# Designing a minibinder for a UBC core domain

The target is a eukaryotic protein containing a UBC core domain, the fold found in ubiquitin-conjugating enzymes. Its binding site combines an exposed strand, a neighbouring helix and nearby loops.

Target sequence: MLLYLGLMTLLGMVVSTFKLTLQFSEDYPNKPPTVRFVSRMFHPNIYADGSICLDILQNQWSPIYDVAAILTSIQSLLCDPNPNSPANSEAARMFSENKRDYNRRVREVVEQSWTAD

Starting minibinder, 92 residues: ERTIEVEVKQIKSKKSVEEVIKEVVEELKKKGESAPEIIIIDLKNRKIYIYKVKKDGSYEKVEVREVELPPSLERLAEEEGIIIIIKPFKLR

The predicted pose of the binder on its target:
Amino acid sequence: MLLYLGLMTLLGMVVSTFKLTLQFSEDYPNKPPTVRFVSRMFHPNIYADGSICLDILQNQWSPIYDVAAILTSIQSLLCDPNPNSPANSEAARMFSENKRDYNRRVREVVEQSWTAD
Amino acid sequence: ERTIEVEVKQIKSKKSVEEVIKEVVEELKKKGESAPEIIIIDLKNRKIYIYKVKKDGSYEKVEVREVELPPSLERLAEEEGIIIIIKPFKLR
Repeated sequence: MLLYLGLMTLLGMVVSTFKLTLQFSEDYPNKPPTVRFVSRMFHPNIYADGSICLDILQNQWSPIYDVAAILTSIQSLLCDPNPNSPANSEAARMFSENKRDYNRRVREVVEQSWTAD
Repeated sequence: ERTIEVEVKQIKSKKSVEEVIKEVVEELKKKGESAPEIIIIDLKNRKIYIYKVKKDGSYEKVEVREVELPPSLERLAEEEGIIIIIKPFKLR
């Protein structure tokens, strides 16, 4: 859960690095941007292609939300998966049934972010 | 029709936000990169800072916003004062 904010055992300032794209249509801000992880992820609510199952990017969008609000909400999702919106069934099952294995798989992804440029 | 790329760095630091923005801007200068806007989420103080950065390397704080943290982030913020830095990675 907390591992997507980084590994607590590391020395130095940077714990994890992730890259995303935000694509703004002509209807923005009346429609949300399309947000997609470029970095490899393992998370119950993130699809294999990097797209994100998150309510404010879908039915709960508001034109008042800006990039900072979107990214803050994504950070919260990384730490608190939504069991009612599974996009990755393996990750969702692991999160609910075996948190230790889930955390180990997330740790592997975070470690890969340190070497993926 | 526009796409931006954003790099999110999560750091574990006891440095102040003022120290962090200074280091980020200095790093951008060394790499020859520019980021006109940098967003820093300071979990310890529950604030989002938005900085405008000029090409000469000067920067100014243009917005401070309070943020509510979910319980999972509140516990982490209490332990280590984690600061999340969000900057454009590449603009086309």

The binder's first strand pairs with the target strand, while its sheet and second helix meet the target helix. All structures and outcomes here are model predictions, and experiments might show otherwise. Each candidate adds binder mutations to the current lead, the best design so far, and is compared with it.

## The paired strands and their surroundings

What does Q10N, in the binder's first strand, do?

Result: Predicted binding is stronger, and this candidate becomes the current lead. Asparagine keeps glutamine's hydrogen bonds to target S16 and Q75 and adds contact with target L5, although backbone bonds to target V15 and M13 are lost. The shorter amide may fit this polar spot more comfortably.

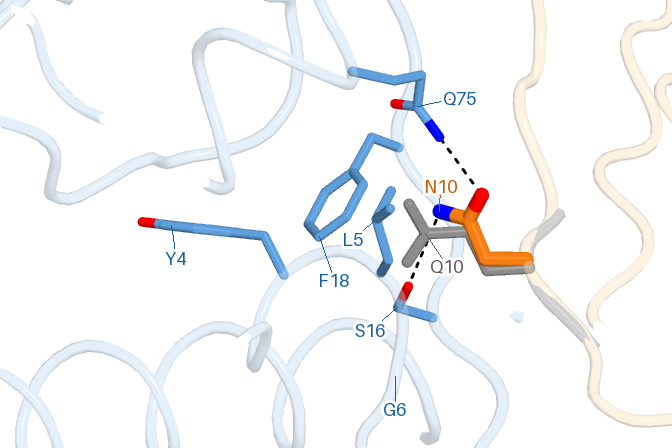
Q10N near target L5, S16 and Q75, with the old side chain gray, the new one orange and target residues blue. Dashes in these pictures mark polar contacts in a single prediction; the discussion ignores those that don't recur across predictions.

How does K12R, at the end of that strand, fare?

Result: It is predicted to be neutral and is not kept. Lysine only grazes target M13 and V14. Arginine hydrogen-bonds to the backbone of target G6, touches target L7 and pairs its backbone with target M13, yet these additions bring no evident gain.

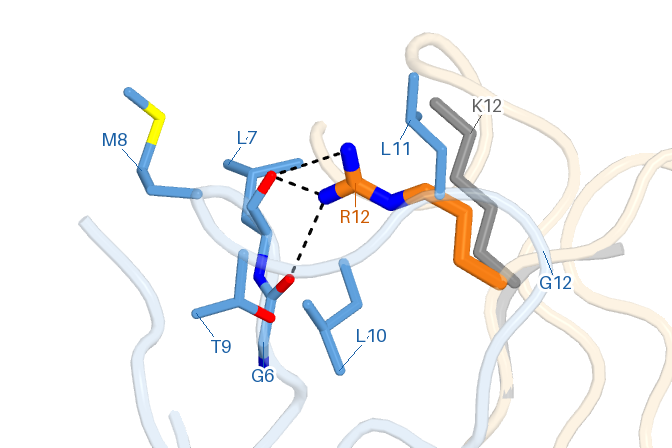
K12R beside target G6, L7 and M8.

What happens with T3I/N10I/L73S/E80L, spanning the first strand, second helix and a loop?

Result: Predicted binding is essentially unchanged, so the current lead stands. The binder shifts position. Its I3 meets target Q23, I10 trades side-chain hydrogen bonds for packing against target S16, F18 and Q75, and L80 reaches target V15 and Q75. Binder S73 moves from target S76 to target T72 and S73. Gains and losses may cancel.

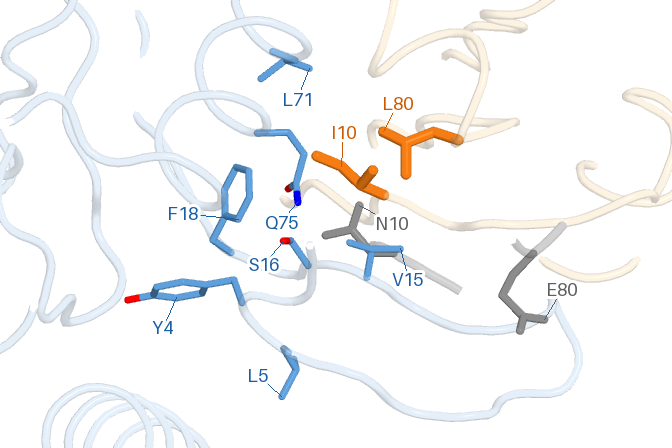
N10I and E80L among target V15, S16, F18 and Q75.

What is the effect of K9H in the first strand?

Result: The mutation is predicted to be neutral and is set aside. Lysine rests against target V15, whereas histidine contacts and hydrogen-bonds to target T17. Binder E7 loses T17 but forms a salt bridge with target K19, so contacts are largely redistributed.

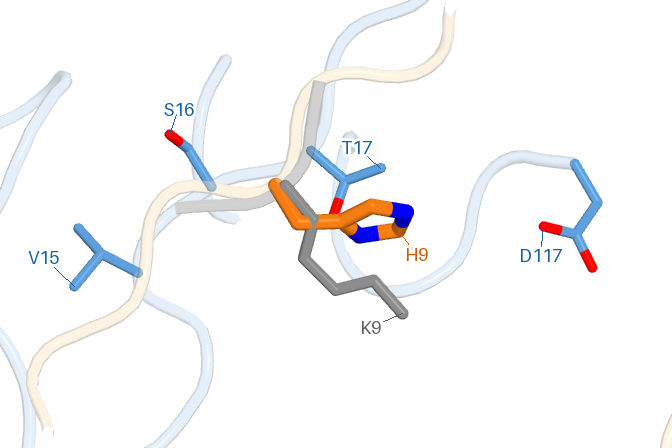
K9H beside target V15, S16 and T17.

And P36Y, in the binder's second strand?

Result: P36Y is predicted to improve binding and joins Q10N in the current lead. Neither residue touches the target steadily, so direct contacts cannot explain this. Elsewhere, binder K9, N10 and I11 gain contacts with target T17, V15 and V14, while contacts with target L2 and L71 disappear. Replacing proline, which lacks a backbone NH, may steady the binder's sheet.

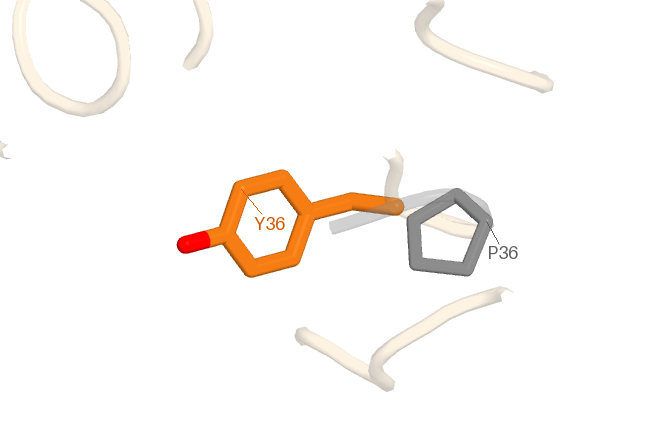
P36Y, with no target residue close enough to draw.

## The helix face and the strand beside it

How does T3L/I4M/S13Y/S72N perform?

Result: Predicted binding is much weaker, and the candidate is dropped. In the first strand, binder L3 gains contact with target T21 and Q23, and M4 keeps target L22 and F24 while adding V67. Binder Y13, in a loop, makes no steady contact. In the second helix, N72 loses serine's hydrogen bond to target S76 and its contact with target D80. That loss may matter, but no mutation is isolated.

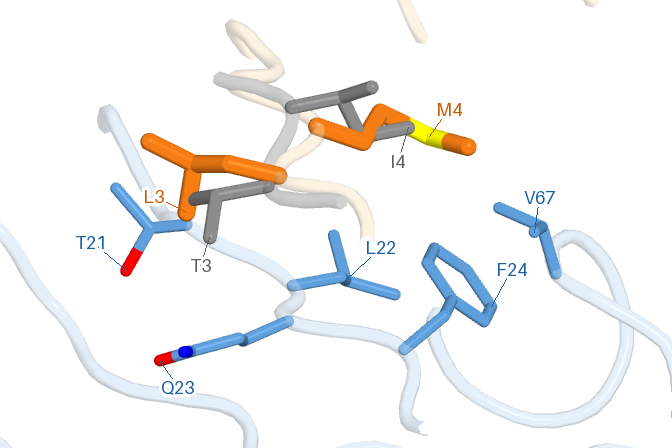
I4M and T3L near target T21, L22, Q23, F24 and V67.

What follows from L73K in the second helix?

Result: It is predicted to be strongly deleterious and is discarded. Leucine lies against target Q75 and S76; lysine meets target S73 and S76 as the binder shifts. Binder P70 and S72 both lose their hold on target S76. A long, charged side chain probably fits poorly against this uncharged patch.

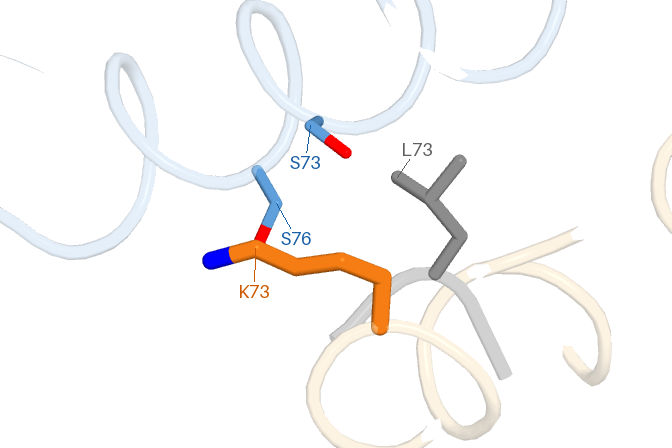
L73K near target S73 and S76, with the old binder laid onto the new pose.

What does the first-strand mutation I11V do?

Result: Predicted binding holds level, and I11 stays. Isoleucine rests on target M13 and V14, which the shorter valine only brushes. Binder contacts with target L5 also lapse, suggesting that this peripheral packing contributes little.

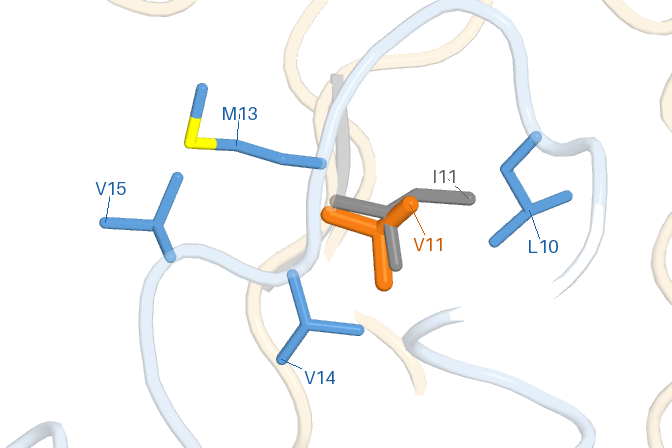
I11V near target L10, M13, V14 and V15.

How does K9H behave with P36Y present?

Result: Again it is predicted to be neutral and is not adopted. Lysine already touches target T17 here; histidine adds a hydrogen bond to it and contact with target L7. New binder contacts with target F18, L10 and L11 may be offset by losses, including those at target L5.

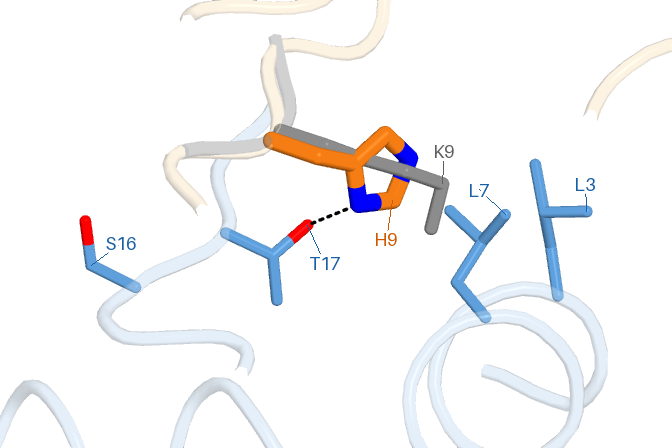
K9H beside target L7, S16 and T17.

What about E79M, in the second helix?

Result: Predicted binding is about the same, leaving the current lead in place. Glutamate skims target G6 and methionine skims target L2. A hydrophobic side chain probably has too little surface within reach to help.

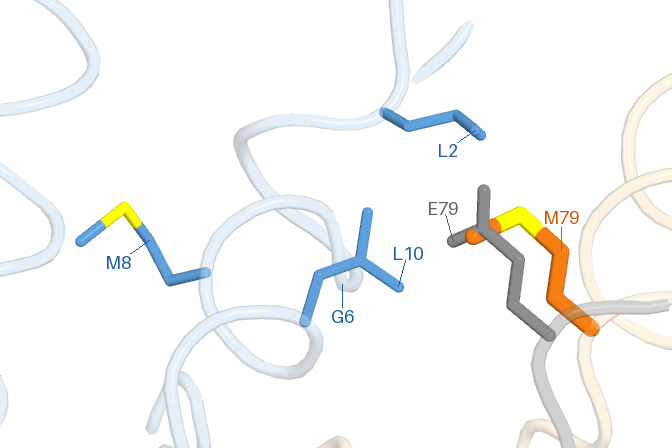
E79M near target L2, G6, M8 and L10.

## Along the strand and into the second helix

What is the effect of R2F, where the first strand begins?

Result: R2F is predicted to be neutral and is not retained. Both residues lie against target F24 and share a backbone hydrogen bond with it. That bond needs no particular side chain, and the aromatic ring offers no apparent advantage.

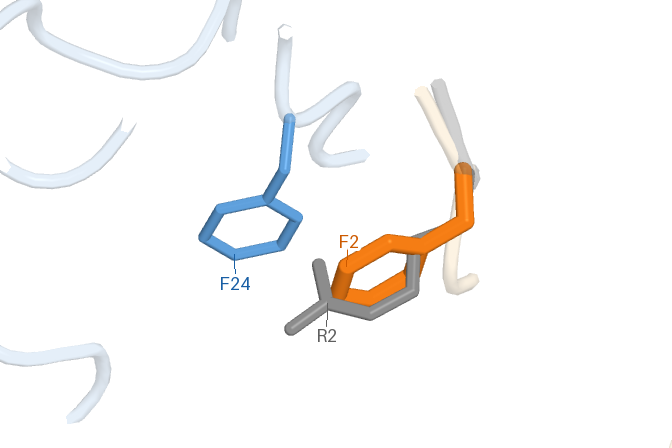
R2F beside target F24.

How does R2E/V8Y/S13T/I39V fare?

Result: The combination is predicted to impair binding severely and is rejected. Binder E2 keeps its backbone bond to target F24 but loses the packing. Where binder V8 touches target L20, tyrosine also reaches target F18 and hydrogen-bonds to target Q75, while binder N10 loses its bond to target S16. Binder T13 and V39 remain marginal contacts. Crowding by tyrosine is plausible, though unproven.

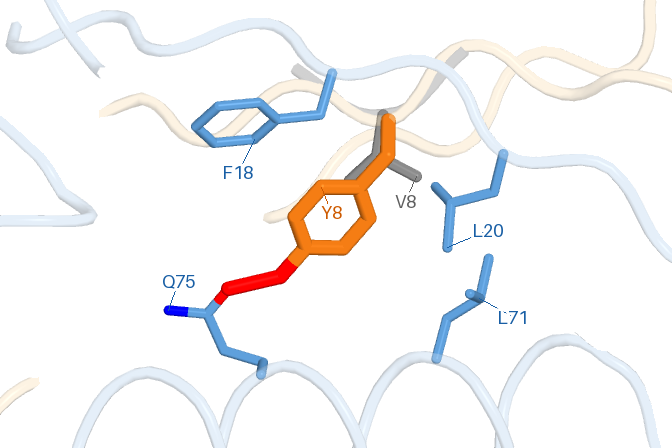
V8Y among target F18, L20, L71 and Q75.

What happens with K9H/K12R/S72A/L76W?

Result: Predicted binding is stronger, and all four mutations enter the current lead. Binder H9 hydrogen-bonds to target T17, and R12 lies against target M13 in place of lysine's contacts with target G6 and V15. In the second helix, A72 gives up serine's hydrogen bond but stays against target S76 and D80, while W76 meets target V15 instead of L5. K9H and K12R are individually neutral in earlier leads, so the helix mutations or the combination may be responsible.

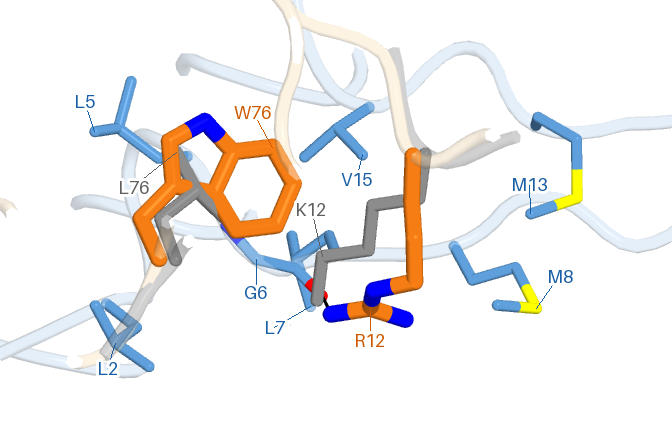
K12R and L76W near target L5, G6, M13 and V15.

What does T3D/V6A/E7D/N10F do along the first strand?

Result: Predicted binding is far weaker, so none is kept. The binder shifts. Its D3 still touches target Q23 and D7 gains a salt bridge with target K19, but A6 loses valine's packing against target L20 and L22. Binder F10 exchanges side-chain hydrogen bonds for contact with target F18, L71 and Q75. Lost packing and added bulk could both contribute.

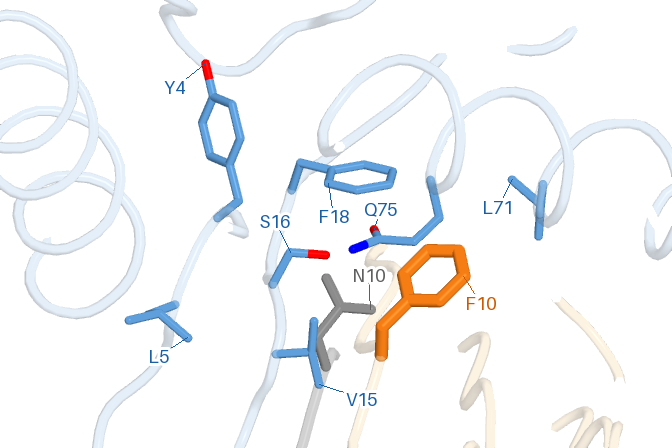
N10F among target S16, F18, L71 and Q75.

## The binder's sheet and its contacts

How does I4Y, in the first strand, perform?

Result: It is predicted to be deleterious, and isoleucine stays. Tyrosine retains the backbone bond to target L22 and contact with target F24, but no longer packs against L22. Binder V8 and K87 also lose target L71 and V67. The rigid ring probably fits this hydrophobic patch less well.

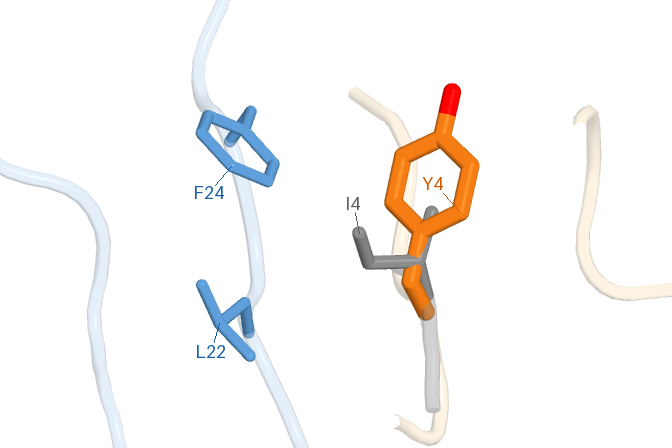
I4Y beside target L22 and F24.

What about K47R, in the third strand?

Result: Predicted binding shows no real change, and the mutation is left out. Neither residue contacts the target steadily, and the positive charge is preserved.

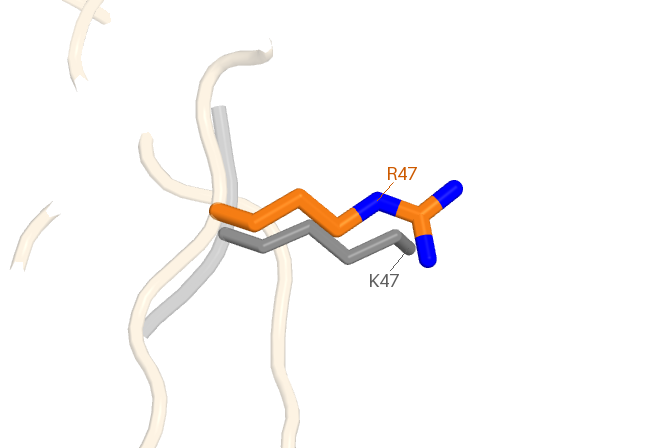
K47R, with no target residue near enough to draw.

What follows from T3S/E5A/V8H/L73S?

Result: These mutations are predicted to impair binding and are not carried forward. The binder shifts, and its smaller S3 and A5 loosen contacts with target Q23 and T21. Binder S73 leaves target Q75 and S76 for C79. Binder H8 trades valine's packing on target L20 and L71 for contact with target F18 and a hydrogen bond to target Q75, while binder N10 loses its bonds to target S16 and Q75. Histidine may disrupt that network, but its effect is not isolated.

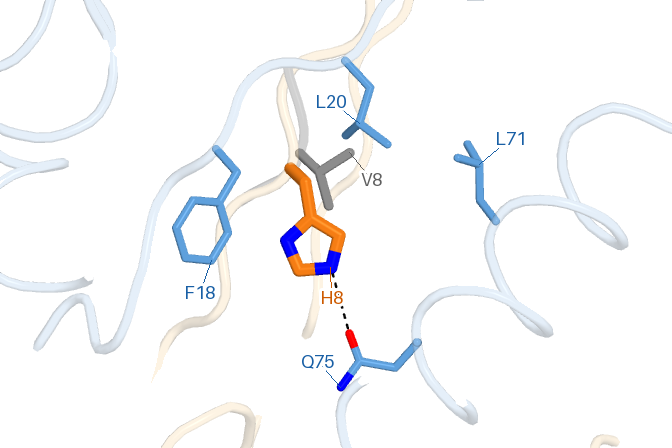
V8H among target F18, L20, L71 and Q75.

## What this target wants

The best design carries K9H/Q10N/K12R/P36Y/S72A/L76W. Its predicted binding is much stronger than that of the starting design, and its interface is modelled with confidence.

Final sequence: ERTIEVEVHNIRSKKSVEEVIKEVVEELKKKGESAYEIIIIDLKNRKIYIYKVKKDGSYEKVEVREVELPPALERWAEEEGIIIIIKPFKLR

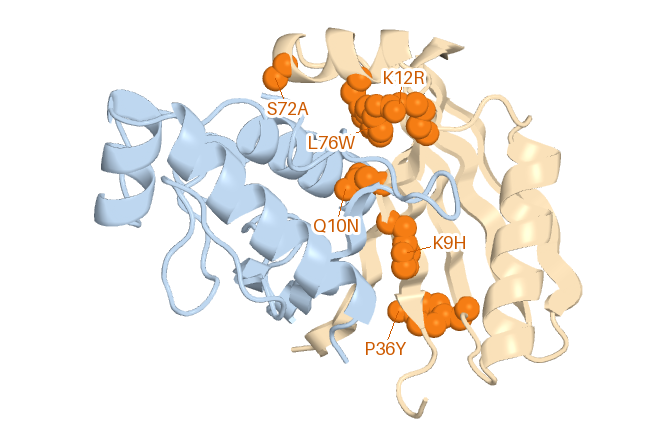
The final complex, with the target pale blue, the binder pale orange and side chains that differ from the start as orange spheres.

The predictions favor continuous backbone pairing between binder positions 2, 4, 6, 8, 10 and 12 and the target stretch from M13 to F24. Branched aliphatic side chains suit binder positions 4, 6 and 8, which cover target L20, L22, F24 and L71. The evidence is most direct for binder I4, since V6 and V8 change only in combinations. At binder position 10, asparagine is favored over glutamine and bridges target S16 and Q75, although isoleucine is tolerated in one combination.

Against the target helix, the predictions favor an uncharged residue at binder position 73, with leucine retained. Small A72 and aromatic W76 are supported only as part of a group. Tyrosine is preferred to proline at binder position 36, apparently indirectly, while positions 2, 9, 11, 12, 47 and 79 tolerate the single substitutions tried.

The predictions argue against lysine at binder position 73 and tyrosine at 4 and, less certainly, against rings at 8 or 10, alanine at 6 and asparagine at 72. An extra hydrogen bond or contact does not by itself make predicted binding stronger.